# Mutating a nanobody against a bacterial integron gene cassette protein

The starting design was a 125-residue nanobody modelled against a bacterial integron gene cassette protein. Numbering runs sequentially along each chain, without an antibody scheme.

Target: MLVRRIAVLDSAGIQHTVQEWGDFMRFQFADNTWSEWSRSGGRLLRGREHINPTDSDNVLEVAMTGEKLTVVQATE

Starting nanobody: QVQLVESGGGVVQPGRSLRLSCAASGSISSILEMGWYRQAPGKQRELVASIQKILSPTNYADSVKGRFTISRDNSKNTMYLQMNSLKPEDTAVYYCYAAVSYPGPPPDPSGYAYWGQGTQVTVSS

Structure prediction before any mutation:
């Protein structure tokens, strides 16, 4: 499930979009009602490239190369 | 792996405040979101508040908006829930959680959320 689109800048100042995908879980109870959806986990993608978060709230990293991406804004 | 340790629960009178803490350790740089769920006896677990790592946007259940504030202290790897103007309806076990990113293609998505043991909050006159 797409959570957000995150606008980032690469080291050359070029803007890209990183997609944040989230996994969600719910349980069906014996009376056939459902629990609320709860966030399980997720991943960050730039096209087919996997992106990692870092210790910084506004810096991401391309997993394969270590290239830093600076977060500009995010939309849902 | 991420380990979460909650503290700060207790018994308080209505109108008082409590601050819950959730200290995170382990692979904490992979965390995308942290937050609090609560579960009262006989009720389903419900989201109370969440904070996302990237740009730190917050989300609150309608029943707590204006009374509760979620925050993080990155220097201590600790998330807080400041609970003001407590009501008997806030009585529950409060659980912190962390949702993490996969380091590459995931083998199975079901195992990438981590939960604390829970801390009891009781609001009673």
């Amino acid at each position: 499930m797409l959570v957000r689109r995150i606008a980032v800048l690469d080291s050359a100042g070029i803007q890209h979009t990183v997609q944040e995908w989230g996994d969600f879980m719910r349980f069906q109870f014996a009376d056939n009602t459902w629990s609320e959806w709860s966030r399980s986990g997720g991943r960050l993608l730039r096209g087919r490239e996997h992106i990692n978060p870092t210790d910084s709230d506004n810096v991401l990293e391309v997993a394969m190369t270590g290239e830093k991406l600076t977060v500009v804004q995010a939309t849902e | 792996q991420v380990q979460l340790v909650e503290s700060g629960g207790g018994v308080v009178q209505p109108g008082r405040s409590l601050r819950l803490s959730c200290a995170a350790s382990g692979s904490i740089s992979s965390i995308l979101e942290m937050g609090w769920y609560r579960q009262a006896p006989g009720k389903q677990r419900e989201l109370v508040a969440s904070i996302q790592k990237i740009l730190s946007p917050t989300n609150y259940a309608d029943s707590v908006k204006g009374r509760f504030t979620i925050s993080r202290d990155n220097s201590k790897n600790t998330m807080y829930l400041q609970m003001n103007s407590l009501k008997p309806e806030d009585t529950a076990v409060y659980y912190c959680y962390a949702a993490v990113s996969y380091p590459g293609p995931p083998p199975d998505p079901s195992g990438y959320a981590y939960w604390g043991q829970g801390t009891q909050v009781t609001v009673s006159s």

The binder's CDR3 lay along the target strand from Arg39 to Arg43, while CDR1 touched target Leu44 and Pro53. CDR2 met a hydrophobic patch around target Ile6 and Val71, and the framework reached target Phe29, Ser38 and Asp57. All structures and outcomes here were computed, and no affinity was measured.

## 1. S30K, E33L, I54V and A99S

The interaction made by the S30K/E33L/I54V/A99S mutant was predicted to be far stronger than that of the starting design. At binder position 33, leucine traded a salt bridge with target Arg39 for packing against it. The smaller binder Val54 kept its backbone hydrogen bond to target Arg4 and its contact with Ile6, but left Leu44, Leu60 and Val71.

Binder Lys30 reached target Asn52, Ser99 only grazed the target, and the unchanged Tyr37 gained target Met25, Phe27 and a hydrogen bond to Ser38. Better framework seating may have helped, although no mutation was isolated. All four were carried forward.

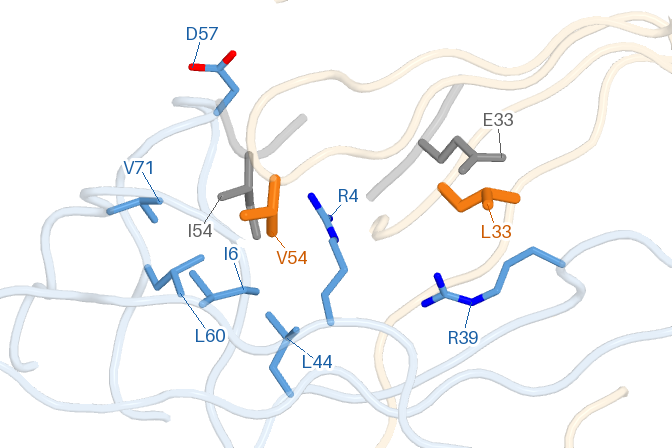
I54V and E33L near target Arg4, Ile6 and Arg39, with old side chains gray, new ones orange and target residues blue. In every panel, a dashed line is a polar contact in that particular model; the description keeps to bonds found in a majority of the models.

## 2. Q52V and Y102R

When Q52V and Y102R were introduced, predicted affinity rose over the best design so far. Binder Arg102 turned the tyrosine's hydrogen bond with target Asp23 into a salt bridge and made a backbone hydrogen bond with target Gly42. Val52 gave up a hydrogen bond to target Arg4. The new charge pair plausibly outweighed both that loss and the nearby positive charge of target Arg43. Both mutations were kept.

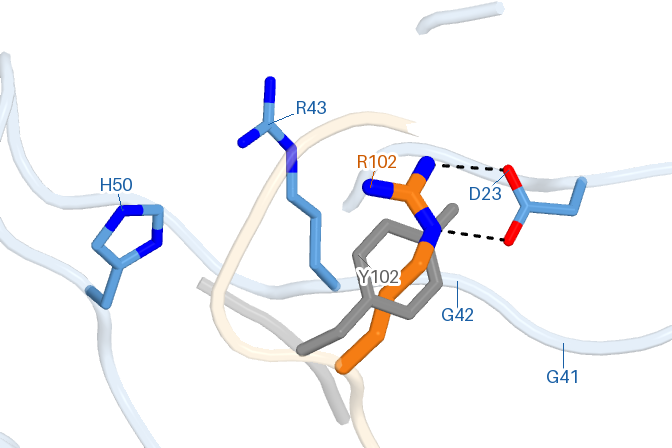
Y102R with target Asp23, Gly42 and Arg43.

## 3. L32I, Y97I, R102H and G104A

Against the target, the L32I/Y97I/R102H/G104A mutant was predicted to perform far worse than the best design so far. No reliable pose emerged. Binder Tyr97 had packed on target Met25 and hydrogen-bonded to the Ser40 backbone, a bond that an isoleucine side chain cannot make. Histidine, short and mostly neutral, was also unlikely to replace binder Arg102 opposite target Asp23.

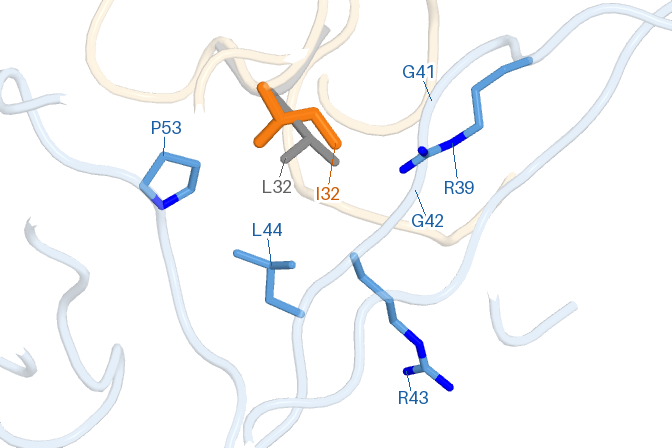
L32I overlaid on the earlier design's pose, near target Gly42, Leu44 and Pro53.

## 4. L32E and V52N

The L32E/V52N mutant lost much of the predicted strength of the best design so far, and its placement was uncertain. Binder Leu32 had rested on target Gly42, Leu44 and Pro53, a nonpolar site where burying a carboxylate would probably be costly. Binder Val52 had made little contact, so Asn52 seemed the lesser suspect.

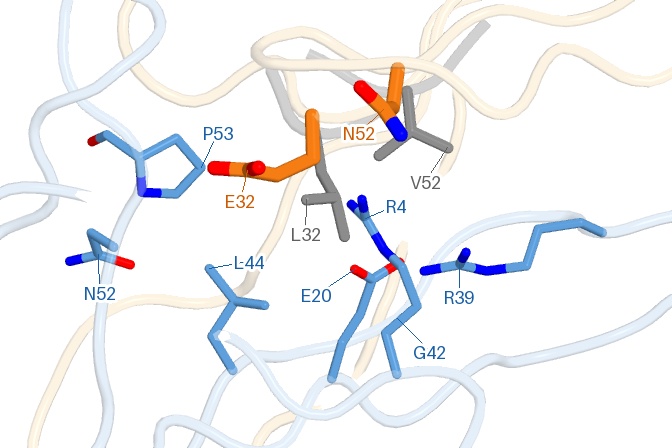
L32E and V52N overlaid on the earlier design's pose, near target Arg4, Leu44 and Pro53.

## 5. L32F, Y97N and P105I

With L32F, Y97N and P105I, expected affinity fell far below that of the best design so far. The binder found no dependable orientation. Its Phe32 may have crowded the site beside target Leu44, Asn97 lacked the ring that had covered target Met25, and Ile105 replaced a proline that had leaned on target Arg43.

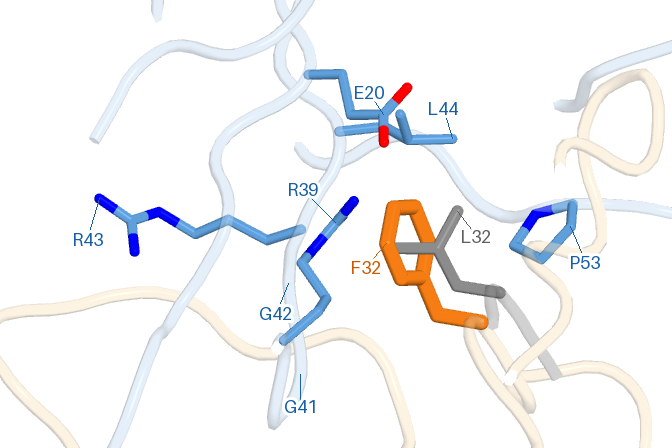
L32F with target Gly42, Leu44 and Pro53.

## 6. K30I and P103H

The K30I/P103H mutant performed far worse in the model than the best design so far. Binder Ile30 lost the lysine's contact with target Asn52. His103 packed on target His50 and hydrogen-bonded to Asn52, but lacked the proline's backbone bond to His50. Binder Tyr97 and Ser101 also lost packing, suggesting that CDR3 had shifted.

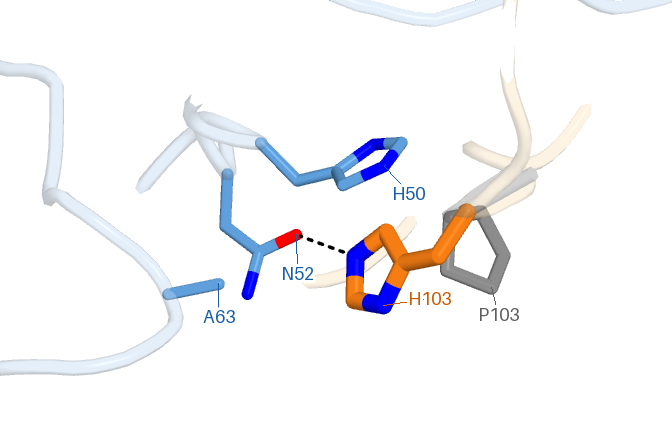
P103H with target His50 and Asn52.

## 7. I28T, L32I and A113N

The I28T/L32I/A113N interaction gained predicted strength over the best design so far. Binder Ile32 still packed on target Leu44, but exchanged Gly42 and Pro53 for Arg43, perhaps because its branched side chain fitted closely against that strand. Binder Thr28 made no lasting contact and Asn113 only brushed target Ser40.

L32I was thus tolerated here, which pointed to its companions as the likelier problem in mutant 3. All three mutations were retained.

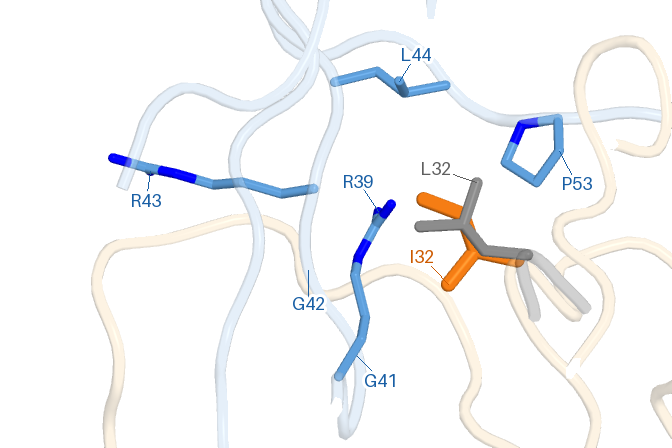
L32I with target Gly42, Arg43, Leu44 and Pro53.

## 8. I32A, L33D, P57Y and S99Y

When I32A, L33D, P57Y and S99Y were added to the best design so far, predicted affinity dropped sharply. No convincing complex formed. The mutations shortened the binder side chains that had packed on target Leu44 and Arg39, and put bulky rings where binder Pro57 had touched target Arg4 and Ser99 had hydrogen-bonded to the target Ser40 backbone. Lost packing and crowding were both plausible causes.

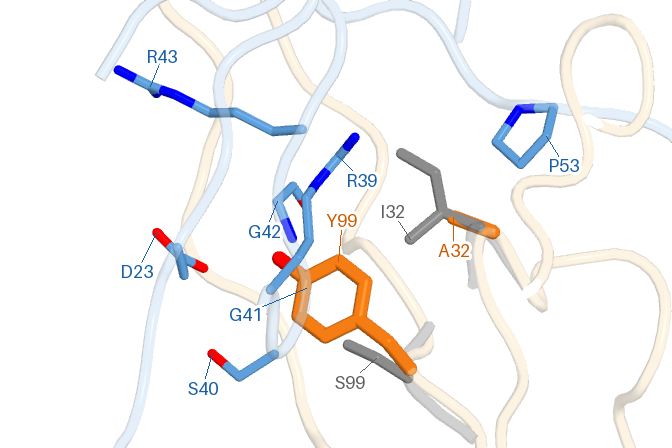
S99Y and I32A overlaid on the earlier design's pose, near target Ser40, Gly41 and Arg43.

## 9. S29M and P103I

The S29M/P103I mutant was predicted to perform worse than the best design so far. Binder Met29 stayed peripheral, like the serine. Ile103 packed on target His50 but, as with histidine, lost the backbone hydrogen bond, and framework packing on target Ser35 and Ser38 also disappeared. Proline's rigidity may have held the loop in its bonding geometry.

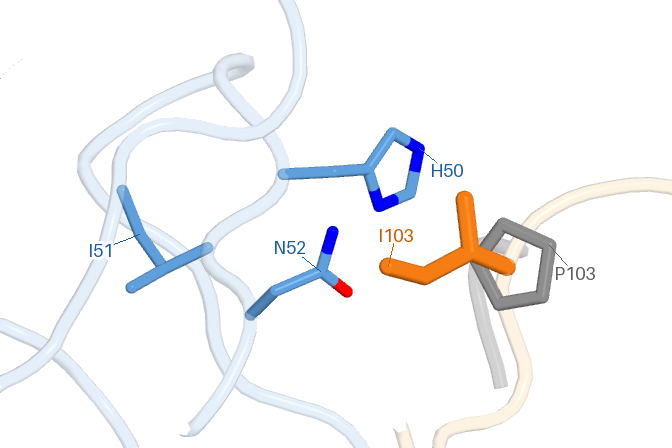
P103I with target His50, Ile51 and Asn52.

## 10. L55I, Y97R, S101G and P106I

Relative to the best design so far, the L55I/Y97R/S101G/P106I interaction was computed to be far weaker. Its pose was unresolved. Binder Leu55 had packed on target Val71 and Gln73 and bonded backbone to backbone with Asp57, an arrangement that isoleucine's branching might disturb. Binder Arg97 placed a charge where a ring had met target Met25, and Gly101 removed the side chain that had touched target Pro53.

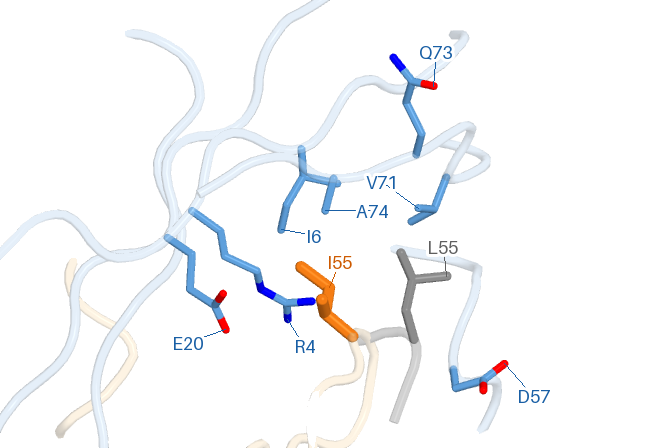
L55I overlaid on the earlier design's pose, near target Asp57, Val71 and Gln73.

## 11. S101G, R102I and G104L

Introducing S101G, R102I and G104L into the best design so far greatly lowered predicted affinity. Binder Ile102 lost both the salt bridge to target Asp23 and the backbone bond to Gly42. Gly101 left target Pro53, and the backbone bond at binder position 104 moved from target Arg43 to His50. New salt bridges, from binder Lys30 to target Glu61 and binder Arg72 to target Asp57, apparently could not compensate.

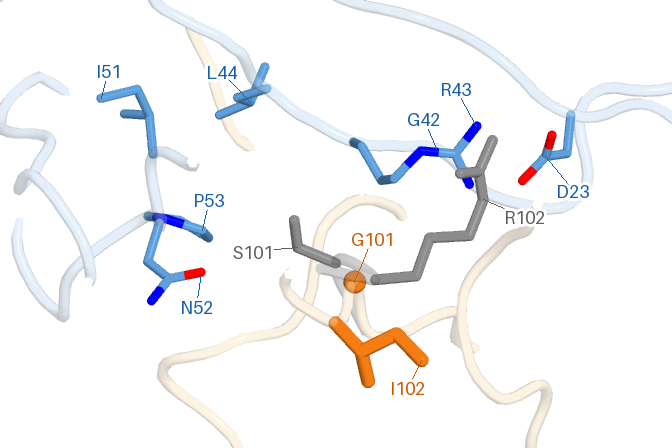
R102I and S101G with target Asp23, Gly42, Arg43 and Pro53.

## 12. L33D and R102Y

Against the target, the L33D/R102Y mutant was expected to fare far worse than the best design so far. It could not be placed reliably. Binder Tyr102 could not keep the salt bridge to target Asp23, and Asp33 gave up leucine's surface against target Arg39. Yet the starting design had docked with Tyr102 and an acidic Glu33, so these contacts did not fully explain the result.

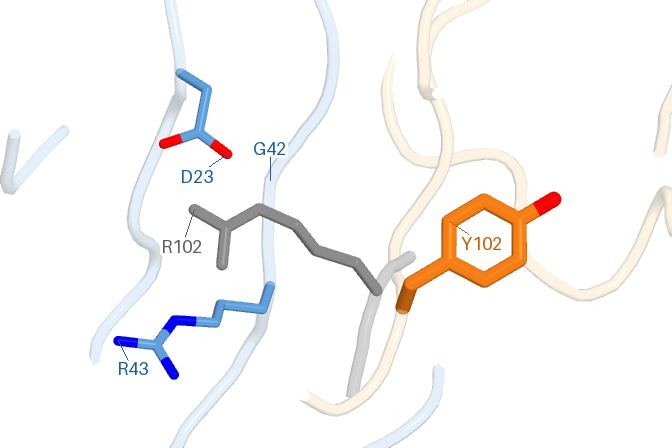
R102Y with target Asp23, Gly42 and Arg43.

## 13. S29T, L55F, V100F and R102Y

The S29T/L55F/V100F/R102Y interaction lost much predicted strength against the best design so far. No trustworthy pose was obtained. Besides removing the charge opposite target Asp23, the mutations put large rings where binder Leu55 had met target Val71 and Val100 had grazed target Gly42. Either ring may have been too bulky.

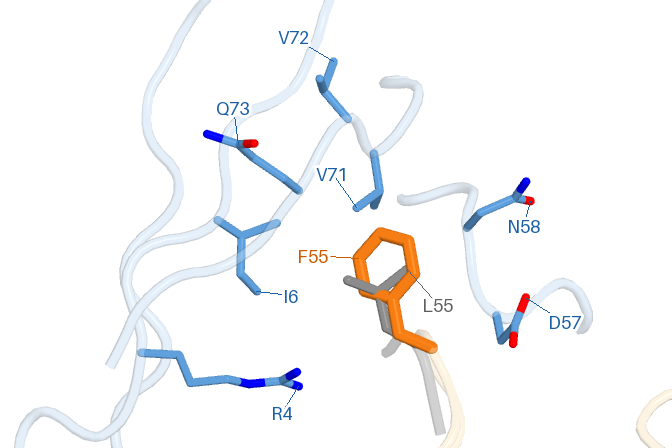
L55F overlaid on the earlier design's pose, near target Asp57, Val71 and Gln73.

## 14. I32V, P103A and P105S

When I32V, P103A and P105S entered the best design so far, modelled affinity fell steeply. The shorter binder Val32 touched target Pro53 instead of Arg43 and Leu44. Ala103 lost the backbone bond to target His50, and Ser105 no longer packed on target Arg43. Removing two prolines probably loosened CDR3, while CDR2 also lost its hydrogen bonds to target Asp57.

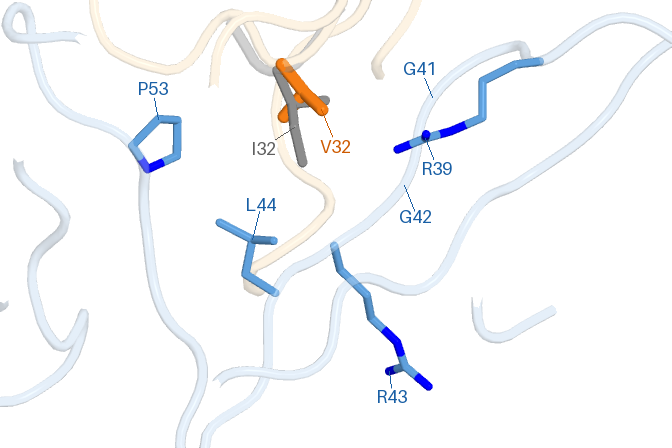
I32V with target Arg43, Leu44 and Pro53.

## 15. S101F and P106D

The S101F/P106D mutant was predicted to perform far below the best design so far. Binder Phe101 kept target Pro53 and added Arg43, but binder Ile32 lost target Arg43 and Leu44, as though the ring had displaced it. Binder position 106 made no stable contact before or after, although an effect on loop shape remained possible.

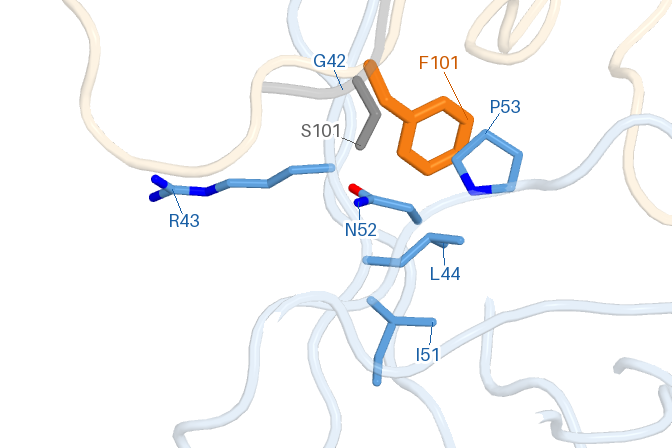
S101F with target Arg43, Leu44 and Pro53.

## 16. S29I, K53T, P57L and Y97N

The S29I/K53T/P57L/Y97N interaction was predicted to be much weaker than that of the best design so far. Its binding mode was undetermined. Binder Thr53 may have been too short to repeat lysine's hydrogen bond to the target Thr54 backbone, and Leu57 replaced the proline lying against target Arg4. Binder Tyr97, the partner of target Met25 and Ser40, was also removed.

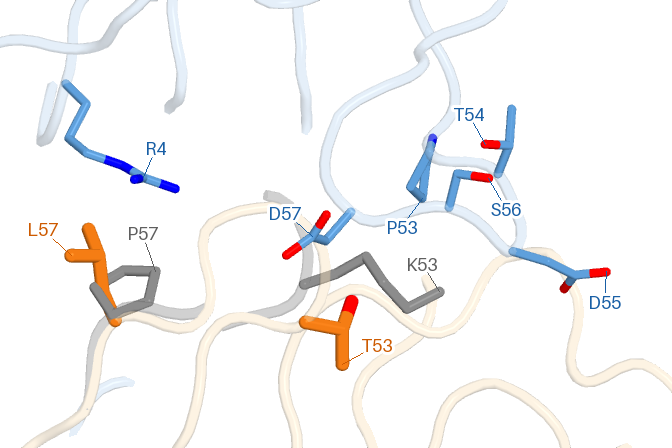
K53T and P57L overlaid on the earlier design's pose, near target Arg4 and Thr54.

## The resulting design and what the target favors

Mutant 7 was the best design overall, carrying I28T, S30K, L32I, E33L, Q52V, I54V, A99S, Y102R and A113N. It had a confidently modelled interface and was predicted to bind far better than the starting design.

Final nanobody: QVQLVESGGGVVQPGRSLRLSCAASGSTSKIILMGWYRQAPGKQRELVASIVKVLSPTNYADSVKGRFTISRDNSKNTMYLQMNSLKPEDTAVYYCYASVSRPGPPPDPSGYNYWGQGTQVTVSS

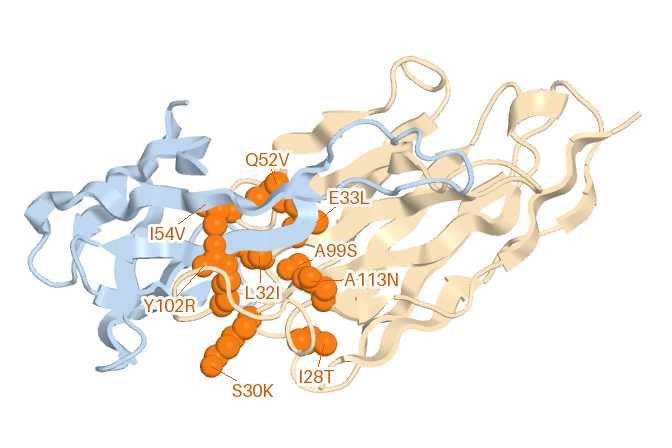
The final complex, with the target pale blue, the binder pale orange and side chains that differ from the start as orange spheres.

Because mutations always came in groups, the preferences at individual positions remained inferences. In the binder's CDR3, the predictions favored arginine at 102 opposite target Asp23, tyrosine at 97 against target Met25 and Ser40, serines at 99 and 101, and proline at 103 beside target His50. Elsewhere in the binder they favored medium aliphatic side chains: isoleucine or leucine at 32 against target Leu44, leucine at 33 on target Arg39, and Val54 and Leu55 over the patch around target Val71. Framework Tyr37 and Trp115 added aromatic packing on target Met25 and Phe27.

The predictions disfavored mutants that shrank, charged or enlarged binder position 32, put aspartate at 33, added rings at 55 or 99 to 101, or replaced Tyr97, Arg102 or the CDR3 prolines. New peripheral salt bridges did not make up for losses along the target's central strand.